Student: The target is the biotin carboxyl carrier protein from Tepidiforma, also annotated as a 3-methylcrotonyl-CoA carboxylase alpha subunit. The binder is an antibody Fv.

Target sequence: MPNELHSPMTGTIKEVLTRPGDHIEPGRELFVVESMKMELPIEAEVAGTVAEVLVSAGERVEQGQPLLRLA

Starting Fv: VH: QLQLQESGPGLVKPSETLTLTCTVSGGSIKERGYFWVWIRQPPGKGLEWIGHISSNEVTNYNPSLKSRVTVSVDTSKNQFSLKLNSVAATDTALYYCARGRFVAGEILQDIWGQGTLVTVSS VL: QSALTQPASVSGSPGQSITISCTGTSSDVEGFNYVSWYQQHPGKAPELMIYKVSIRPSGVSDRFSGSKSGNTASLTISGLQAEDEADYYCSSTTSDFLTVFGGGTKLTVL

Modelled complex:
């Protein structure tokens, strides 16, 4: 799949910090996931423009699940 | 820039409790995405992870040490601490505190203290 | 869980390339689990050299590179220099958020 960011862990999305059209750079926080009671940021790994956000706050995600797609 | 400094006794008697403190300066211990970590290194040996506490105060410990270890934070002093109960000669080591940064599912130790030597001897 | 296995020592001559291996189980090294590498000179604290298998922090020489294939991660040092003589540790994070270090590799520059 082209240019997807995947969840590094199973957990629950606490926050979505980006939206379609955003320009992002490595290190920018894009999501906050709760896993084993810890609140952990998921950061951008590459530069790009966000095409879609595939998850919402409150949604349970699994390790490896796509969270967003870049243009 | 963030710095870490270990403090505590250099000599502890067998069966007693080792307490070490790490003072964090140049940043907040409560900042999201970070872990406050204890690692030790016996003389001439490799690194051994002891445990950590997350920014929202969740702890995880090395299973081999878990029954004897407590890691805690004092946010008012921007410090975190290690307590290791019932020490023996095999607990003699250089003890480091470190900052763990969460990146893509990995906790990597990007900032380390200088280390403090603790000797367990009667 | 499983240890990360490194050779006890490696050696090379100035100007050569050397590779240090780090082998674990699939849960420690394979899949979405990443590997980091630390350099430790005698009497000094370890320093992060590589994270996410192959990313160098700012200030780390491009002579250091990382890779992973299956359950084995590798650190390669090209253009070997005397100051590269140190101990090297690989590290990974378990799914339970435990940190694991390899046993360490002593690099000698001859």
């Amino acid at each position: 799949m082209p240019n997807e960011l995947h969840s590094p862990m199973t957990g629950t999305i606490k926050e979505v910090l980006t939206r379609p059209g955003d320009h992002i750079e490595p290190g920018r926080e894009l999501f906050v996931v709760e896993s084993m009671k810890m609140e952990l940021p998921i950061e951008a790994e590459v530069a790009g423009t966000v095409a879609e956000v595939l998850v919402s706050a409150g949604e349970r995600v699994e390790q490896g699940q796509p969270l967003l797609r870049l243009a | 820039q963030l710095q870490l400094q270990e403090s505590g006794p250099g000599l502890v008697k067998p069966s007693e409790t080792l307490t070490l403190t790490c003072t964090v300066s140049g940043g907040s211990i409560k900042e999201r995405g970070y872990f406050w970590v204890w690692i030790r290194q016996p003389p001439g040996k490799g690194l051994e992870w002891i445990g950590h506490i997350s920014s929202n105060e969740v702890t995880n410990y090395n299973p081999s040490l878990k029954s004897r270890v407590t890691v805690s934070v004092d946010t008012s002093k921007n410090q975190f601490s290690l307590k290791l109960n019932s020490v023996a000669a095999t607990d003699t080591a250089l003890y480091y505190c470190a900052r763990g940064r969460f990146v893509a599912g990995e906790i990597l130790q990007d900032i380390w203290g200088q280390g403090t030597l603790v000797t367990v001897s009667s | 869980q499983s240890a990360l296995t490194q050779p006890a020592s490696v050696s090379g001559s100035p100007g050569q390339s050397i590779t240090i291996s780090c082998t674990g189980t699939s849960s420690d090294v394979e899949g979405f689990n990443y590997v980091s590498w630390y350099q430790q000179h005698p009497g000094k604290a370890p320093e992060l050299m590589i994270y996410k298998v192959s990313i160098r922090p700012s200030g780390v020489s491009d002579r250091f590179s990382g890779s992973k294939s299956g359950n084995t991660a590798s650190l390669t040092i090209s253009g070997l220099q005397a100051e590269d003589e140190a101990d090297y540790y690989c590290s990974s994070t378990t799914s339970d958020f435990l940190t694991v270090f390899g046993g360490g590799t002593k690099l000698t520059v001859l």

Where is the site?

Tutor: It centres on the target's stretch from S35 to P41, including hydrophobic M36, M38 and L40, with glutamates such as E15, E29, E43 and E45 nearby. Antibody residues carry HC or LC, for heavy or light chain, and are numbered sequentially along each; unprefixed residues are the target's. All structures and binding effects here are computed, not measured.

Student: HC R101 forms a salt bridge with E43. What does HC R101->G do?

Tutor: Computed binding goes down. Glycine makes no lasting contact, so the lost charge pair is the likely cost.

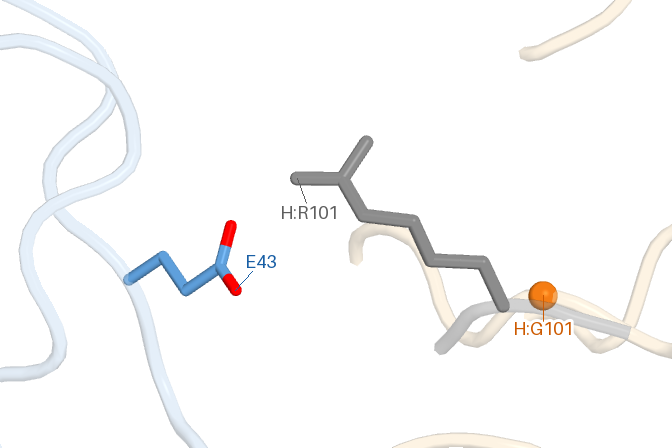
HC R101->G near target E43, with the old side chain gray, the new one orange and target residues blue. Dashes in these pictures mark polar contacts in a single prediction; the text counts only contacts that most of the models share.

Student: LC F97 rests against S35, M36, M38 and L40. What about LC F97->Y?

Tutor: Computed binding goes up, making this mutant the best design so far. The ring keeps those contacts and adds a hydrogen bond to S35, which may help in this setting.

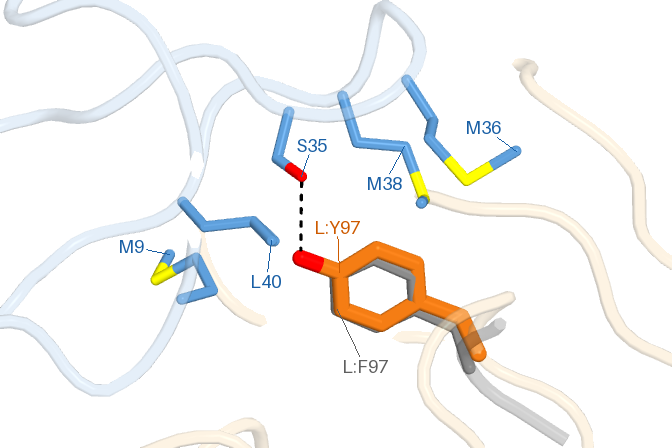
LC F97->Y with target S35, M36, M38 and L40.

Student: Building on that, what if HC R101->F replaces the E43 salt bridge with a ring?

Tutor: Computed binding drops sharply. The antibody cannot be placed reliably, so there are no contacts to interpret. A hydrophobic ring probably suits this acidic spot poorly.

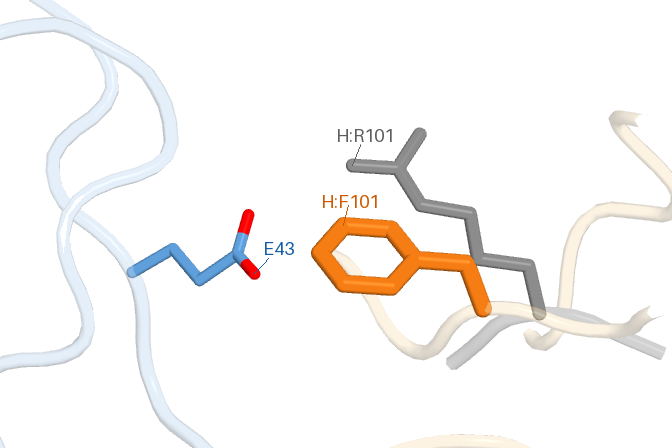
HC R101->F with target E43.

Student: HC R32 pairs with E15 and E29 and leans on V32. How does HC R32->K fare?

Tutor: It lowers computed binding. Lysine pairs with E15 and E39 but leaves E29 and V32, suggesting that covering this patch matters more than charge alone.

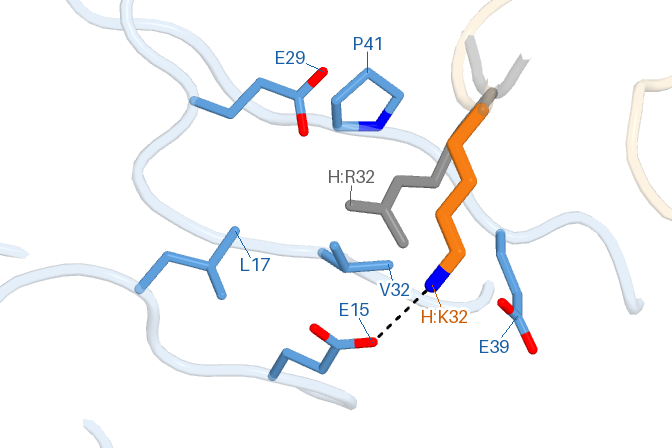
HC R32->K with target E15, E29, V32 and E39.

Student: And LC Y97->N, replacing the ring against S35, M36, M38 and L40?

Tutor: Computed binding falls a long way, and no dependable bound arrangement emerges. Asparagine is presumably too small and polar for that surface.

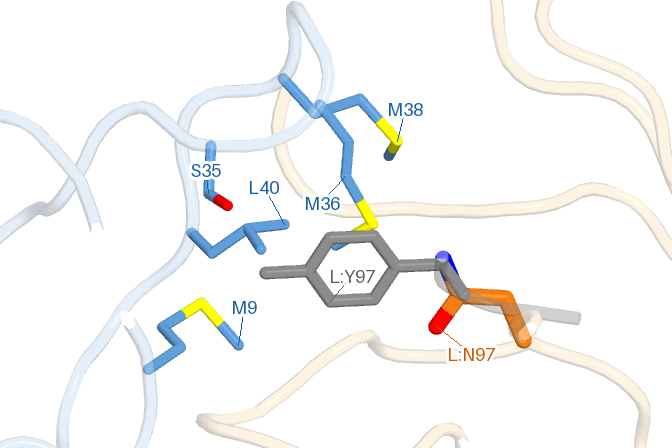
LC Y97->N with target S35, M36, M38 and L40.

Student: HC G33 only grazes P41. What happens with HC G33->F?

Tutor: Computed binding rises, and this becomes the best design so far. Phenylalanine lies against E29, V32 and P41, while HC R32 trades E29 and V32 for a salt bridge with E39. The ring likely fills space that glycine leaves open.

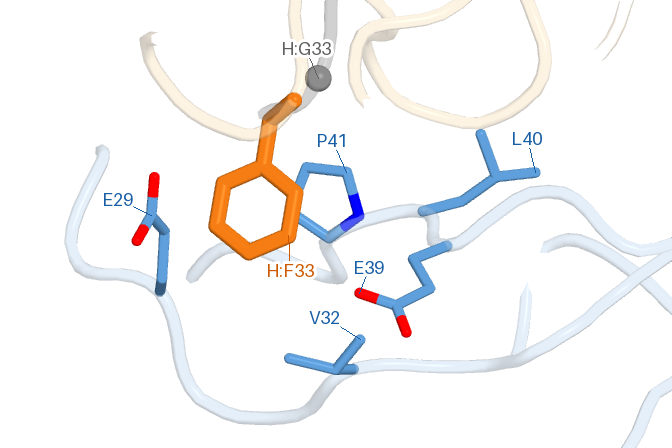
HC G33->F with target E29, V32 and P41.

Student: LC Y97 still spans S35, M36, M38 and L40. What about LC Y97->Q?

Tutor: Computed binding goes down. Glutamine keeps only M38, which suggests that a flexible polar chain cannot replace a broad ring.

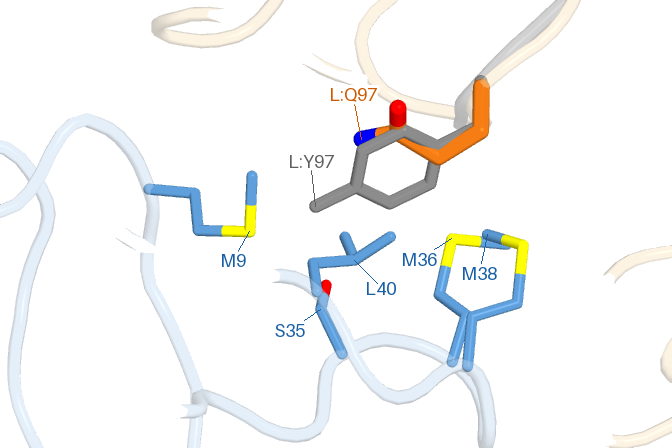
LC Y97->Q with target S35, M36, M38 and L40.

Student: LC S95 just brushes M36. Does LC S95->R change anything?

Tutor: Computed binding stays about level, so serine remains. Arginine merely skims M36 and Q63, probably too peripheral to matter.

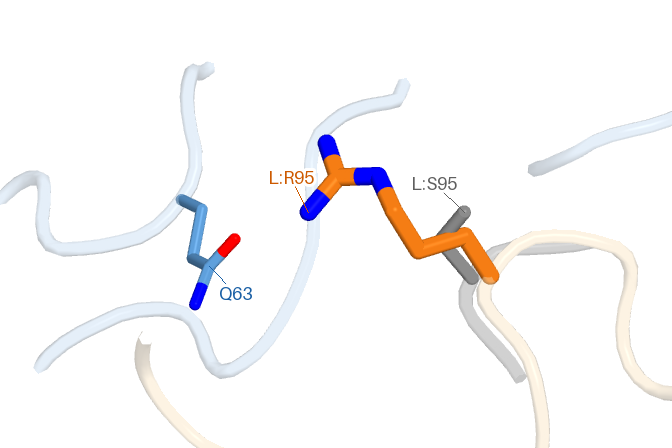
LC S95->R with target Q63.

Student: LC D96 also has only a glancing contact with M36. And LC D96->S?

Tutor: There is little change in computed binding, and the mutation is not kept. Serine settles against M36, apparently adding little.

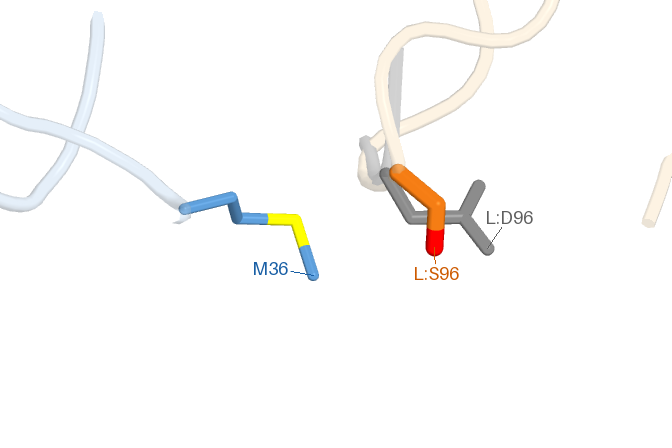
LC D96->S with target M36.

Student: HC N56 hydrogen-bonds to the K37 backbone and touches E39. What does HC N56->I do?

Tutor: It sends computed binding down. Isoleucine still touches E39, but its side chain cannot hydrogen-bond, and HC S54 loses contact with M38. Both losses may contribute.

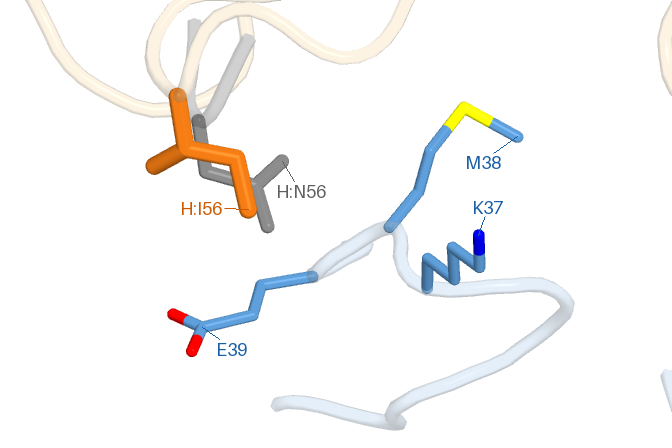
HC N56->I with target K37, M38 and E39.

Student: HC S54 touches M38, while HC G100 has no stable contact. What about HC S54->Y together with HC G100->A?

Tutor: Computed binding goes up, and both join the best design so far. Tyrosine covers M38, E39 and L40 and hydrogen-bonds to the E39 backbone; alanine stays off the target. HC R101 gains a salt bridge with E29, and HC F102 exchanges P41 for P8. The broader contact may explain the gain, but this mutant cannot separate the two mutations.

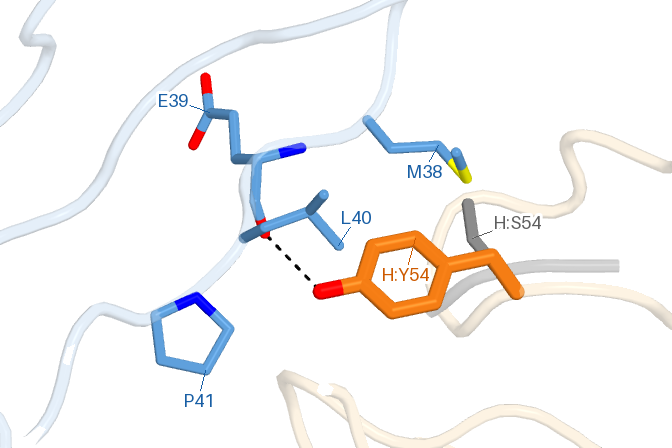
HC S54->Y with target M38, E39 and L40.

Student: LC Y97 hydrogen-bonds to S35 and lies on M36, M38 and L40. What does reverting it, LC Y97->F, do now?

Tutor: Computed binding holds roughly steady, and tyrosine stays. Phenylalanine keeps the packing without the hydrogen bond, and LC F32 picks up P8. The ring seems to be the essential part, with the hydroxyl's value depending on the surrounding design.

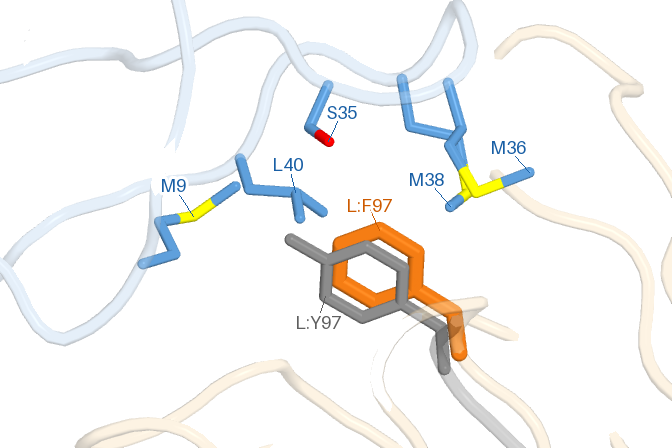
LC Y97->F with target S35, M36, M38 and L40.

Student: And HC Y54->S, removing the ring on M38, E39 and L40 while keeping HC A100?

Tutor: Computed binding falls. Serine reaches only M38 and lacks the backbone hydrogen bond, although HC F102 regains P41. This isolates a contribution from the tyrosine; the alanine's remains uncertain.

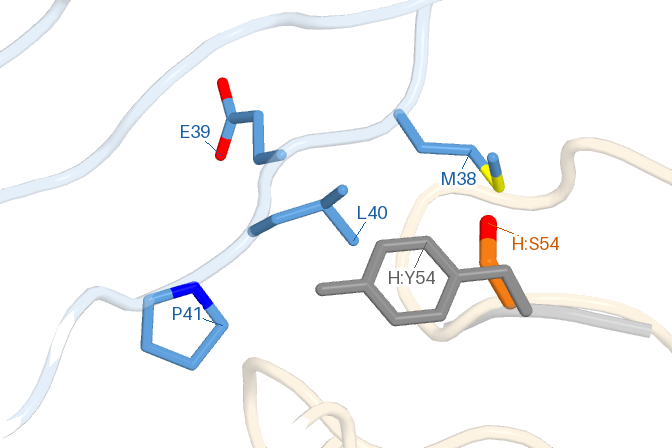
HC Y54->S with target M38, E39 and L40.

Student: What if HC Y54->I offers those same residues a branched hydrophobic side chain?

Tutor: That also takes computed binding down. Isoleucine contacts M38 alone, so hydrophobicity by itself seems insufficient.

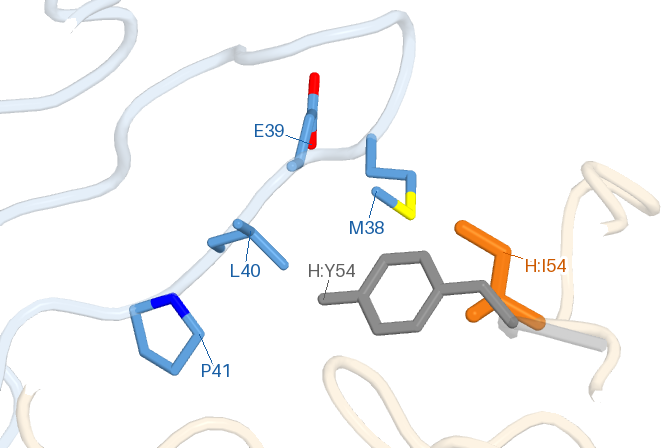
HC Y54->I with target M38, E39 and L40.

Student: And HC Y54->M, putting a long, flexible chain where the ring meets M38, E39 and L40?

Tutor: Again computed binding declines, with only M38 contacted. Tyrosine's advantage probably combines a flat surface with the backbone hydrogen bond, though these mutants do not tell the two apart.

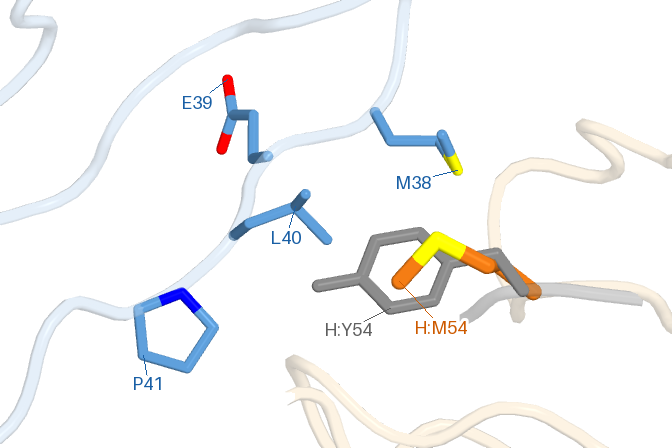
HC Y54->M with target M38, E39 and L40.

Student: HC V58 sits against K37 and M38, and LC F32 hardly reaches Q63. What about HC V58->N with LC F32->N?

Tutor: Computed binding is essentially unchanged, and neither is kept. HC N58 retains M38, while LC N32 has no persistent contact. The lost contacts appear minor.

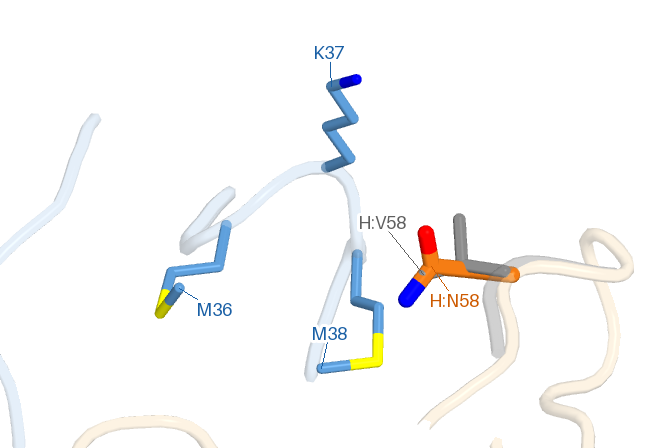
HC V58->N with target M36, K37 and M38.

Student: HC R32 forms salt bridges with E15 and E39, and LC K52 with E45. How does HC R32->Q with LC K52->D fare?

Tutor: Computed binding barely moves, and the best design so far stands. Glutamine loses its hold on the target, aspartate puts a negative charge near E45, and LC Y34 gains contact with P8. The contacts do not explain this tolerance well. Perhaps water weakens those salt bridges, and HC R32 matters less once HC F33 covers V32.

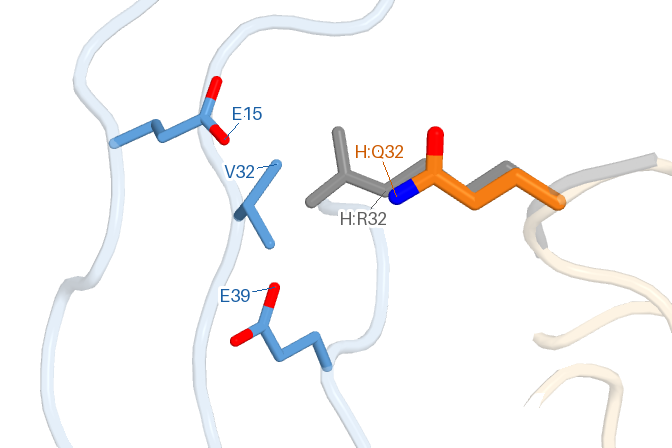
HC R32->Q with target E15, V32 and E39.

Student: HC F35 nestles against M38 and L40. What does HC F35->Y do?

Tutor: Computed binding goes down steeply. The new tyrosine keeps M38 and bonds to the E39 backbone but loses L40. HC Y54 loses that backbone bond along with M38 and L40, bonding to the E39 side chain instead. HC R32 approaches the like-charged K14, and the LC G31 backbone gains a hydrogen bond to Q63. The added hydroxyl likely displaces HC Y54 and disturbs the hydrophobic centre.

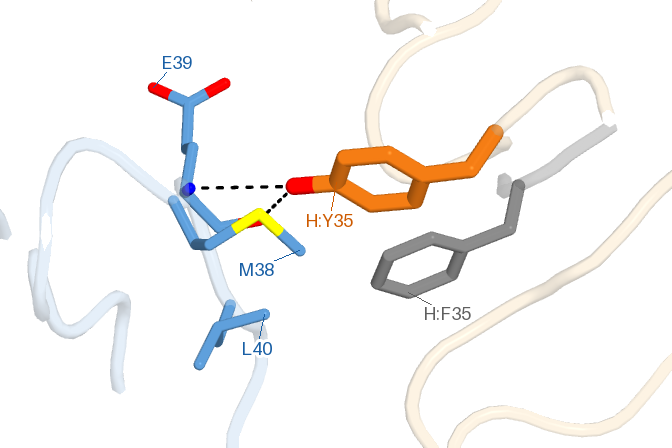
HC F35->Y with target M38, E39 and L40.

Student: Which design is best overall?

Tutor: The one carrying LC F97->Y, HC G33->F, HC S54->Y and HC G100->A. Its computed binding is far above the starting design's, and its interface is predicted with confidence.

Final Fv: VH: QLQLQESGPGLVKPSETLTLTCTVSGGSIKERFYFWVWIRQPPGKGLEWIGHIYSNEVTNYNPSLKSRVTVSVDTSKNQFSLKLNSVAATDTALYYCARARFVAGEILQDIWGQGTLVTVSS VL: QSALTQPASVSGSPGQSITISCTGTSSDVEGFNYVSWYQQHPGKAPELMIYKVSIRPSGVSDRFSGSKSGNTASLTISGLQAEDEADYYCSSTTSDYLTVFGGGTKLTVL

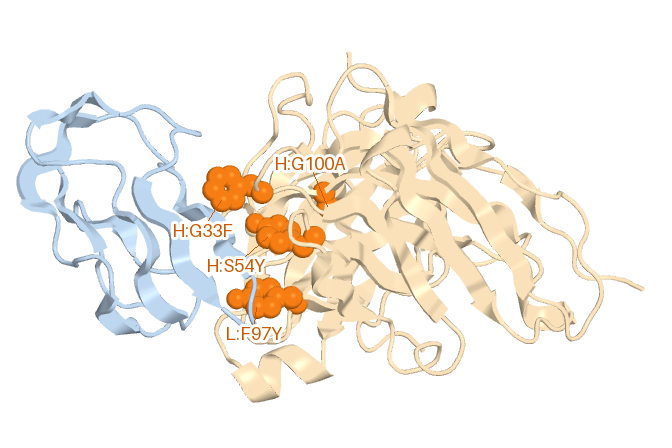
The whole final complex, with the target pale blue, the binder pale orange and side chains that differ from the start as orange spheres.

Student: So what does this target want from a binder?

Tutor: The predictions favor aromatic rings around M38 and L40: phenylalanine at HC 35, tyrosine at HC 54 reaching the E39 backbone, and either ring at LC 97. HC F102 also lies on L40, though no mutant tests it. Around that centre, they favor phenylalanine at HC 33 over V32 and P41, asparagine at HC 56 for the K37 backbone, and arginine at HC 101 for E29 and E43.

LC 95 and LC 96 tolerate the mutations tried, as do the pairs HC 58 with LC 32 and, with HC F33 present, HC 32 with LC 52. The predictions argue against non-aromatic replacements at HC 54 or LC 97, removing the hydrogen bond at HC 56 or the charge at HC 101, and adding a hydroxyl at HC 35.